# Mutations in a nanobody directed at a histidine phosphatase family protein

A glutamate on one helix of the target, a histidine phosphatase family protein, stood out at the binding site because the backbone of the nanobody's CDR2 loop was hydrogen-bonded to it. Around it lay a largely helical surface on which leucines mixed with lysines and arginines. None of these nanobodies was made or assayed, and all structures and outcomes were computed.

Target sequence: MQQNTQRLILMRHAKAEPAGSAADEIRPLALKGRRQATAAAGMLNELEIVPDTIWCSTALRTKQTLELVNGKLDNPAPVEFRSELYIARVRDLLTMIQELDGVSTLLIVGHEPVMSATAAYLASEQSDQGAYYQARIGVPTASFMVLESQLPWAQWDGKAVDLQMLARPEVQ

Starting nanobody: QVQLVESGGGLVQPRGSLRLSCAASGFTGRIFFMSWYRQAPGKEREMVSTILFLIGEKNYSDSVKGRFTISRDNAKNTVYLHMNSLKPEDTAVYYCNAYTDSKDPWGQGTQVTVSS

Predicted starting complex, target first:
């Protein structure tokens, strides 16, 4: 049992259908994206990551990613839909994270570039170097980054958090 | 074998209504979501509406929002598309799609024609 560890998982939504005549917010997952989300859930289960709460953007592609991920987690978590996540910048997301109370493990399903950029911003010098480098340039769809710290959420800020790993579901 | 059977299409006058049904059978495990797509002649397939089974969220394309309603009957693993205030632009083959634990099948489609 981990105690006094705050854990943040930042996940980019899975692959969506290409842009077309439909509005961006309702672009659904592509077939490959459905399989990516399923694989990401399996990876979370193998890592024994158990969110207390999940935040999800209001875009359909994030909701479908969440549906598959949370539906296949061994221990599903309560979900909060946050419209701010659809347009959030790093500072917006940091403010939301810093206001957390009563949560030990948070999973966020959101968008690029803010997912990877936030992970890179928070990453301390003790972070995994490969994960840090990848986060600085962007991450593939359905990738997730695991960040940990003993610091209370209010103190999460630049270079203060250990970016432990970046996971990428490999599907066809 | 996982099967999706659509029904309820037909010819209808402008401003009329139709209800499409899509019944799912033969799957193992859960259905995560079911969606309606449509394809008019010479056009690309487009998503019309989707319902997420675990979350319960319903989504609509802008072109049908306020006129179409998606609903489901859990006991029958069936989703409905209630189409009101139909326009000639709604003329298309309507396809049902599901994502389940085992497969992500498509139905064969049902024609909806709104007279000009």
């Amino acid at each position: 049992m981990q105690q006094n560890t705050q854990r943040l998982i930042l996940m980019r939504h899975a692959k969506a259908e290409p842009a077309g005549s439909a509005a961006d917010e309702i672009r659904p997952l592509a077939l490959k994206g459905r399989r990516q989300a399923t694989a990401a859930a399996g990876m979370l289960n193998e890592l024994e990551i158990v969110p207390d709460t999940i935040w999800c953007s209001t875009a359909l592609r994030t909701k479908q990613t969440l549906e598959l991920v949370n539906g296949k987690l061994d221990n599903p978590a309560p979900v909060e839909f946050r419209s701010e996540l659809y347009i959030a910048r790093v500072r917006d997301l940091l403010t939301m994270i810093q206001e957390l109370d009563g949560v030990s493990t948070l999973l966020i399903v959101g968008h690029e570039p803010v997912m990877s950029a936030t992970a890179a911003y928070l990453a301390s010098e003790q972070s995994d170097q490969g994960a840090y480098y990848q986060a600085r340039i962007g991450v593939p769809t359905a990738s997730f980054m695991v960040l940990e710290s003993q610091l209370p959420w209010a103190q999460w800020d630049g270079k203060a958090v250990d970016l432990q790993m970046l996971a990428r579901p490999e599907v066809q | 074998q996982v099967q999706l059977v659509e029904s309820g299409g037909g010819l209808v006058q402008p401003r009329g209504s139709l209800r499409l049904s899509c019944a799912a059978s033969g799957f193992t495990g859960r259905i995560f979501f079911m969606s309606w797509y449509r394809q008019a002649p010479g056009k690309e397939r487009e998503m019309v509406s989707t319902i997420l089974f675990l979350i319960g969220e319903k989504n609509y394309s802008d072109s049908v929002k306020g006129r179409f309603t998606i609903s489901r009957d859990n006991a029958k693993n069936t989703v409905y598309l209630h189409m009101n205030s139909l326009k000639p632009e709604d003329t298309a083959v309507y396809y049902c799609n599901a994502y389940t634990d085992s497969k992500d099948p498509w139905g064969q489609g049902t024609q909806v024609t709104v007279s000009s």

Residues are numbered sequentially along each chain, without an antibody numbering scheme. In the starting model, the glutamate, target E67, engaged the backbone of binder F53, L54 and I55. In CDR1, F32 and F33 lay against the same helix, and in CDR3, N97 and Y99 reached target R34. Binder E57 and D101 formed salt bridges with target K63 and K72, respectively. Each mutant was built on, and compared with, the current lead, meaning the best design up to that point.

(1) F32Y in CDR1 with D104Y in CDR3 gave a better predicted binder, which became the current lead. Y32 kept the ring's packing against target E67, L68 and K72, gave up G71 and added a hydrogen bond to K72. D104 had only grazed target L31 and R34, whereas Y104 rested on L31, a nonpolar partner suited to a ring. Elsewhere, binder Y99 gained hydrogen bonds to the target backbone and F33 lost some packing. Either tyrosine could have supplied the gain.

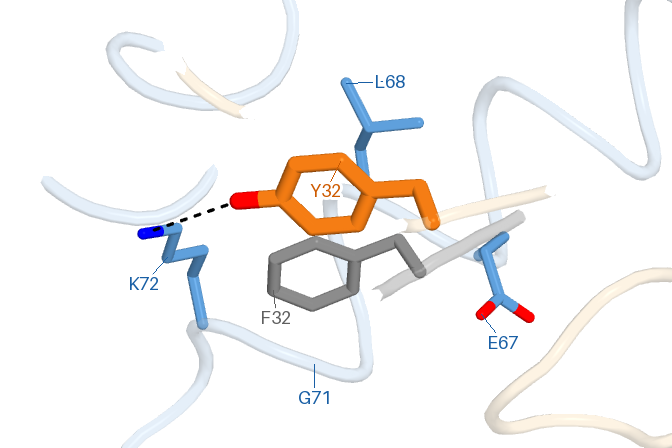
F32Y beside target E67, L68, G71 and K72, with the old side chain in gray, the new one in orange and target residues in blue. Each close-up shows one of several predicted models, with close polar atoms joined by dashes; the text goes by what most predictions agree on, which may be fewer bonds.

(2) F53Y in CDR2 was predicted to be deleterious and was not kept. Both residues bonded to target E67 through the backbone, and the added hydroxyl found no target partner. Binder M47 lost target P28 and binder Y99 lost its bonds to the backbone of target A30 and L31, although CDR1 regained some packing. These mixed changes did not clearly explain the result.

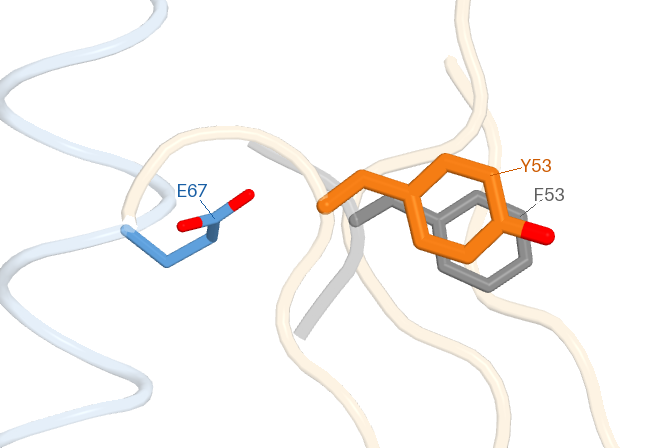
F53Y beside target E67.

(3) L54M in CDR2 with D101H in CDR3 was far inferior by the score. In the current lead, the L54 backbone bonded to target E67, while D101 had a salt bridge with target K72 and a backbone hydrogen bond to R34. The mutant could not be placed reliably, so its contacts were unknown. A mostly neutral histidine would be expected to forfeit the salt bridge, but the methionine may also have contributed.

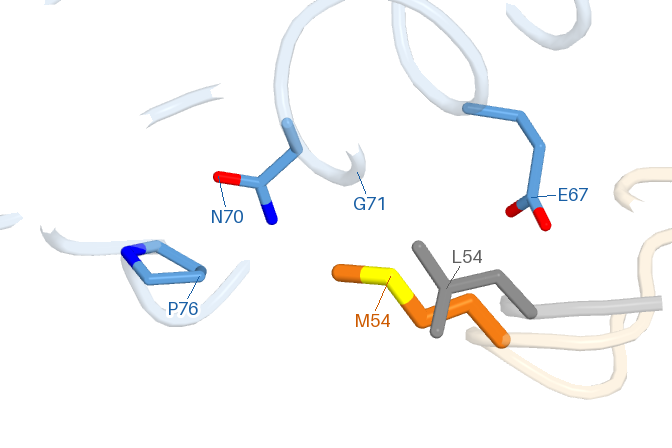
L54M with target E67, N70, G71 and P76.

(4) E57I in CDR2 with D101Y produced a much poorer predicted binder. E57 had lain against target K63 and F81 and paired with the charge of K63, as D101 had with target K72. The mutant thus removed the acidic partners of both lysines at once. That may have mattered, but no dependable model of the complex emerged to support the idea.

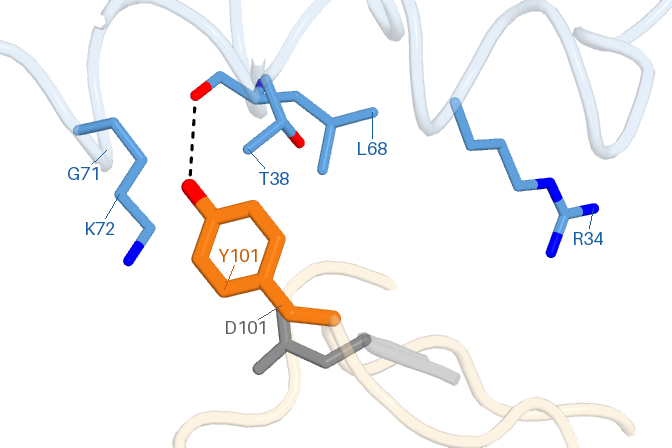
D101Y with target R34, T38, L68, G71 and K72.

(5) G56R in CDR2 with Y99S in CDR3 was predicted to bind more tightly, and both mutations were carried forward. Position 56 had no stable target contact before or after. Y99 had spread across target L29, A30, L31, R34 and L68, whereas S99 simply hydrogen-bonded to R34. The nanobody shifted, bringing its Y32 onto target G71 and its F33 onto target R34 and E67, although Y32 lost its hydrogen bond to K72. Removing a bulky ring may have let CDR1 settle better, but an indirect effect of R56 could not be excluded.

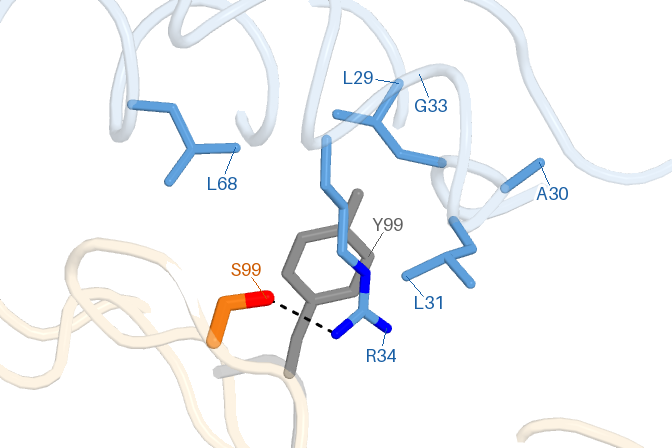
Y99S with target L29, A30, L31, G33, R34 and L68.

(6) L52I in CDR2 was predicted to be neutral, and leucine was retained. Both isomers packed against target K63, Q64 and E67, and only the contact of binder F33 with target E67 was lost. The position appeared to accept either branching pattern in a nonpolar side chain of this size.

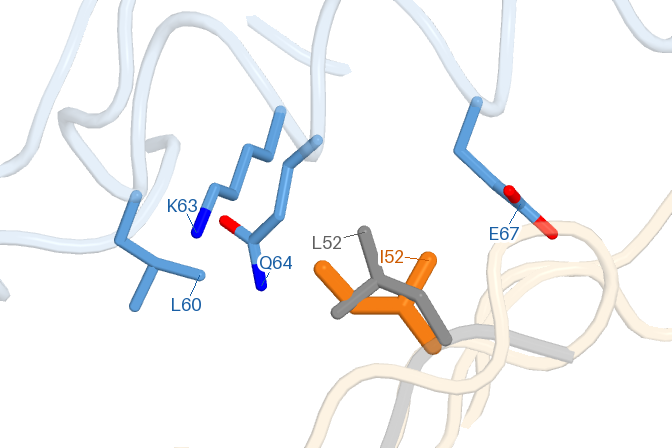
L52I with target L60, K63, Q64 and E67.

(7) D101Y with Y104H, both in CDR3, was predicted to bind more weakly. In the current lead, D101 made a backbone hydrogen bond to target K72, which Y101 exchanged for packing on T38 and K72. Y104 by now covered target L31, R34 and R35, and the smaller H104 no longer reached R35. Reduced coverage of the arginines, or the loss of an acid near a lysine, could have accounted for the decline.

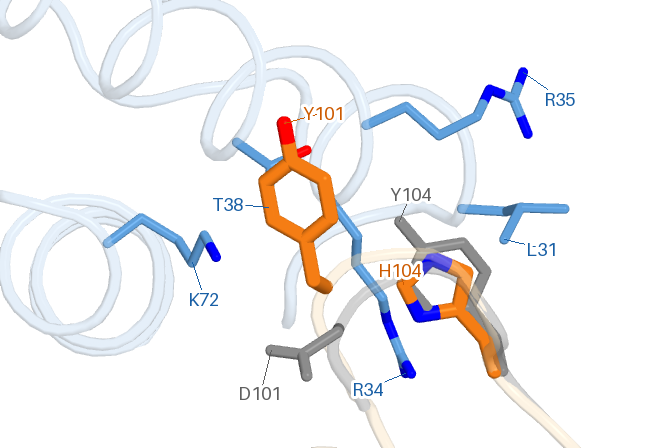
Y104H and D101Y with target L31, R34, R35, T38 and K72.

(8) D101E left predicted binding essentially unchanged and was not adopted. Glutamate preserved both the negative charge and the backbone hydrogen bond to target K72, and its extra methylene brought no new contact.

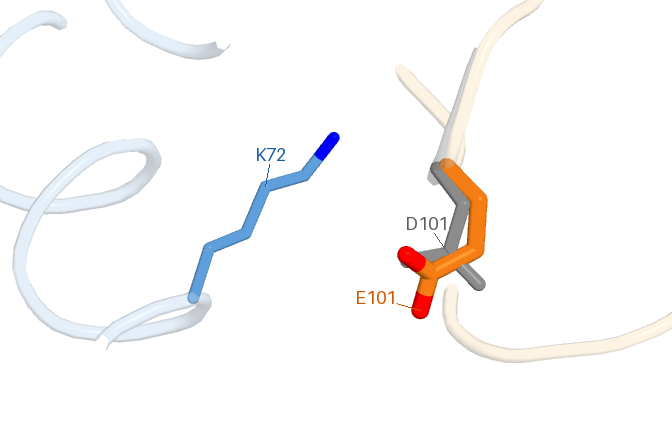
D101E beside target K72.

(9) R30G with F33N, both in CDR1, was predicted to be strongly deleterious. R30 had only brushed target G71, but F33 had sat centrally among target R34, Q64, E67 and L68. No reliable binding orientation was found for the mutant. Replacing the central ring with a small polar amide seemed the likelier cause, although glycine could also have loosened the loop.

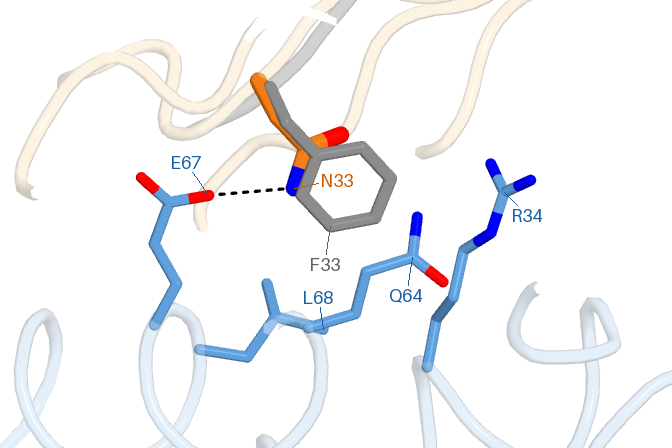
F33N with target R34, Q64, E67 and L68.

(10) I55F in CDR2 with S99E in CDR3 was inferior by the score. I55 had touched target K63 and F81, while F55 lay against L66, E67, V79 and F81 and kept the backbone bond to E67. E99 replaced the serine's hydrogen bond to target R34 with a salt bridge and packed on R34 and L68. However, binder F33 lost target E67, binder L52 lost target Q64, and framework Y37 lost a hydrogen bond that the current lead made to target E17. The larger side chains may have gained local contacts at the expense of the overall fit.

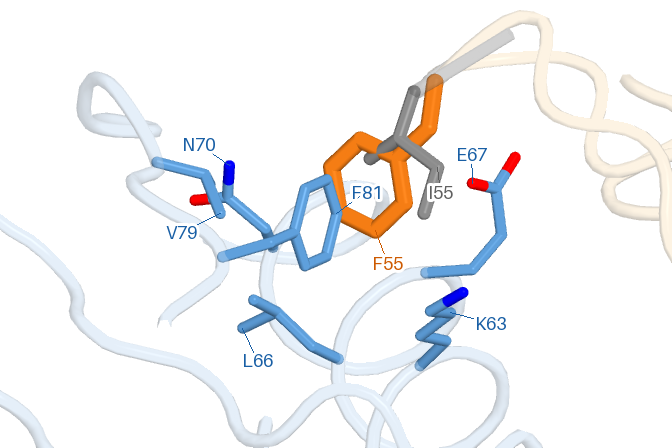
I55F with target K63, L66, E67, N70, V79 and F81.

(11) Y32D with Y104D yielded a poorer predicted binder. D32 formed a salt bridge with target K72 but, of the ring's packing partners, kept only L68. D104 stayed against target L31 and R34 and formed salt bridges with R34 and R35. Binder R30 also came close to the like charge of target K72. Exposed charge pairs compete with water, and these apparently did not make up for the lost aromatic surface.

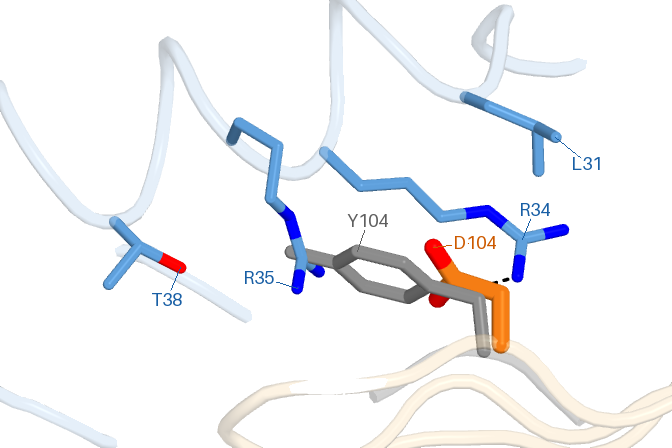
Y104D with target L31, R34, R35 and T38.

(12) Y32D with S99G was predicted to bind far more weakly. D32 touched target E67 and L68 but lost the tyrosine's contacts with G71 and K72, this time without a salt bridge. G99, having no hydroxyl, lost the hydrogen bond to target R34 and made little contact. Binder N59 also left target L60. Both mutations removed interactions, and their shares of the loss could not be separated.

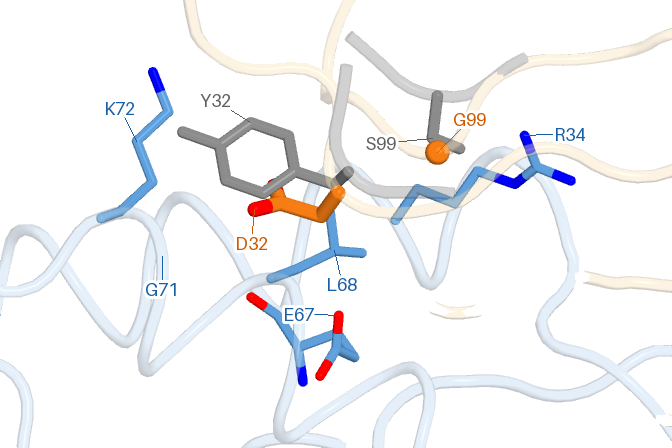
Y32D and S99G with target R34, E67, L68, G71 and K72.

(13) S99R with Y104E was markedly inferior by the score. R99 packed on target R34 and L68 and hydrogen-bonded to T38 in place of R34. E104 touched target L31 and R34 but lost R35 and formed no salt bridge. A long cation beside target R34 and the removal of the ring at binder position 104 were both plausible liabilities.

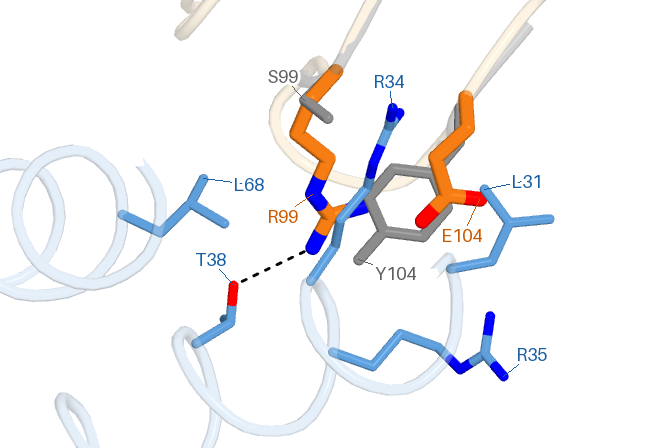
Y104E and S99R with target L31, R34, R35, T38 and L68.

(14) F33W with I55K gave a far poorer predicted binder. W33 met the same target residues as F33, but binder S99 lost its hydrogen bond to target R34, perhaps because the larger indole crowded that area. K55 kept the backbone bond to target E67 and the contact with F81, yet no longer packed on K63, whose positive charge it shared. Either mutation could have been responsible.

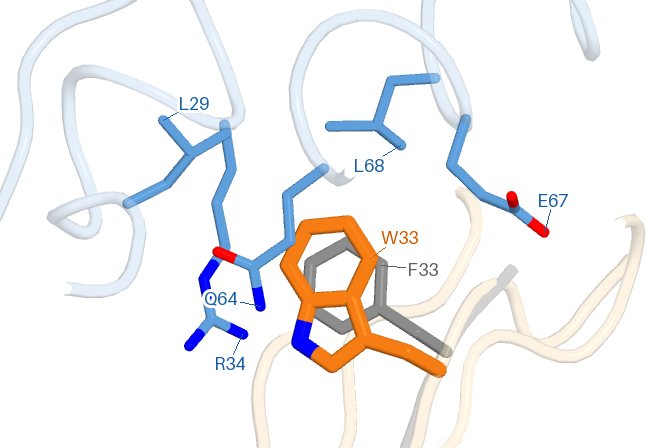
F33W with target L29, R34, Q64, E67 and L68.

(15) E57P in CDR2 with T100S in CDR3 was predicted to be highly deleterious. P57 lay against target K63 and F81 but could not replace the glutamate's salt bridge with any polar bond to the lysine. T100 had scarcely reached target K72, and S100 had no persistent contact. Proline, which also constrains the backbone and removes its amide hydrogen, was the more probable cause, though it was not tried alone.

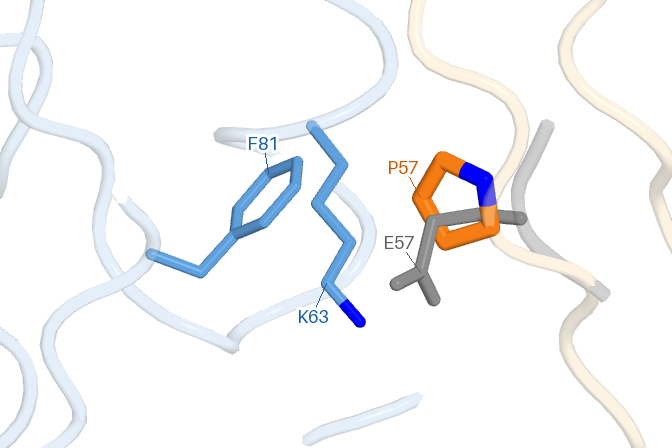
E57P with target K63 and F81.

(16) F33D was predicted to bind much more weakly. The ring's packing against target R34, Q64, E67 and L68 disappeared, and the new carboxylate sat near the negative charge of E67. Binder Y37, L52 and Y104 also lost contacts. This single mutation tied a large loss directly to position 33, probably through both missing nonpolar surface and charge repulsion.

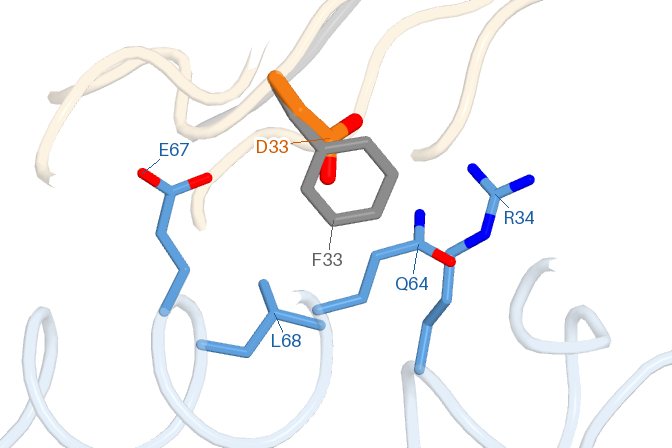
F33D with target R34, Q64, E67 and L68.

(17) E57S was predicted to be beneficial and was kept. Serine replaced the glutamate's packing and salt bridge at target K63 with a hydrogen bond to the same lysine. Binder A98 gained a backbone hydrogen bond to target R34, while binder F33 lost contact with target E67. A negative charge was therefore not required at position 57. A short polar partner for the lysine seemed to suit it better, consistent with the poor showing of the mutants carrying isoleucine or proline, whose side chains cannot hydrogen-bond.

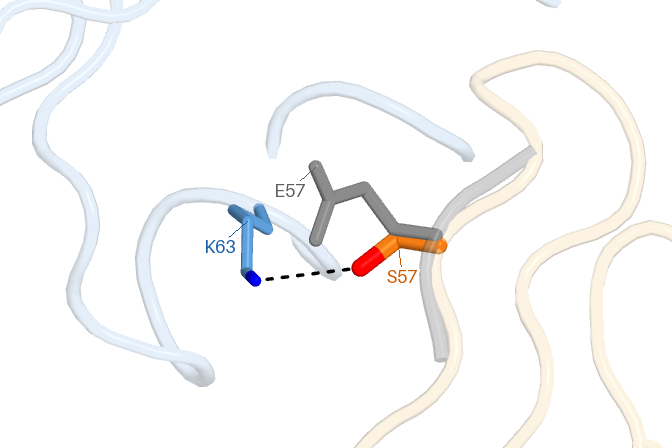
E57S beside target K63.

The best design overall was mutant 17, which carried F32Y, G56R, E57S, Y99S and D104Y. It was a far better predicted binder than the starting nanobody, and its interface was modelled with confidence.

Final nanobody: QVQLVESGGGLVQPRGSLRLSCAASGFTGRIYFMSWYRQAPGKEREMVSTILFLIRSKNYSDSVKGRFTISRDNAKNTVYLHMNSLKPEDTAVYYCNASTDSKYPWGQGTQVTVSS

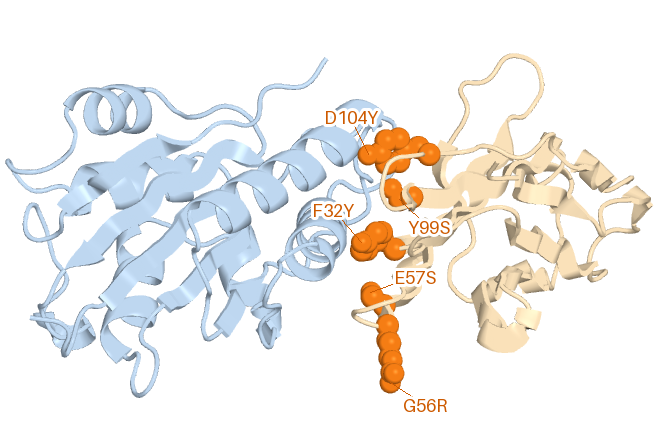
The whole final complex, with the target in pale blue, the binder in pale orange and the side chains that differ from the start as orange spheres.

Taken together, the predictions favored a binder with phenylalanine at position 33, seated among target R34, Q64 and L68, and with the backbone of binder residues 53 to 55 bonded to target E67. Aliphatic side chains suited the adjoining positions: leucine or isoleucine at 52, and isoleucine at 55 against target K63, L66 and F81. Tyrosines were favored at 32, over target L68, G71 and K72, and at 104, over target L31, R34 and R35. Small hydrogen-bonding side chains were preferred at 57, facing target K63, and at 99, facing target R34, while either acid served at 101. The preferences at 32, 55, 99 and 104 rested on paired mutations and were less certain.

The predictions disfavored aspartate at binder position 33 and tyrosine at 53 on their own. In combination with other mutations, they also disfavored asparagine or tryptophan at 33, acids in place of the tyrosines at 32 and 104, phenylalanine or lysine at 55, isoleucine or proline at 57, glycine or long charged residues at 99, and rings at 101. Although the site was rich in lysine and arginine, added salt bridges did not ensure better predicted binding, and the best design met those residues with packing and hydrogen bonds.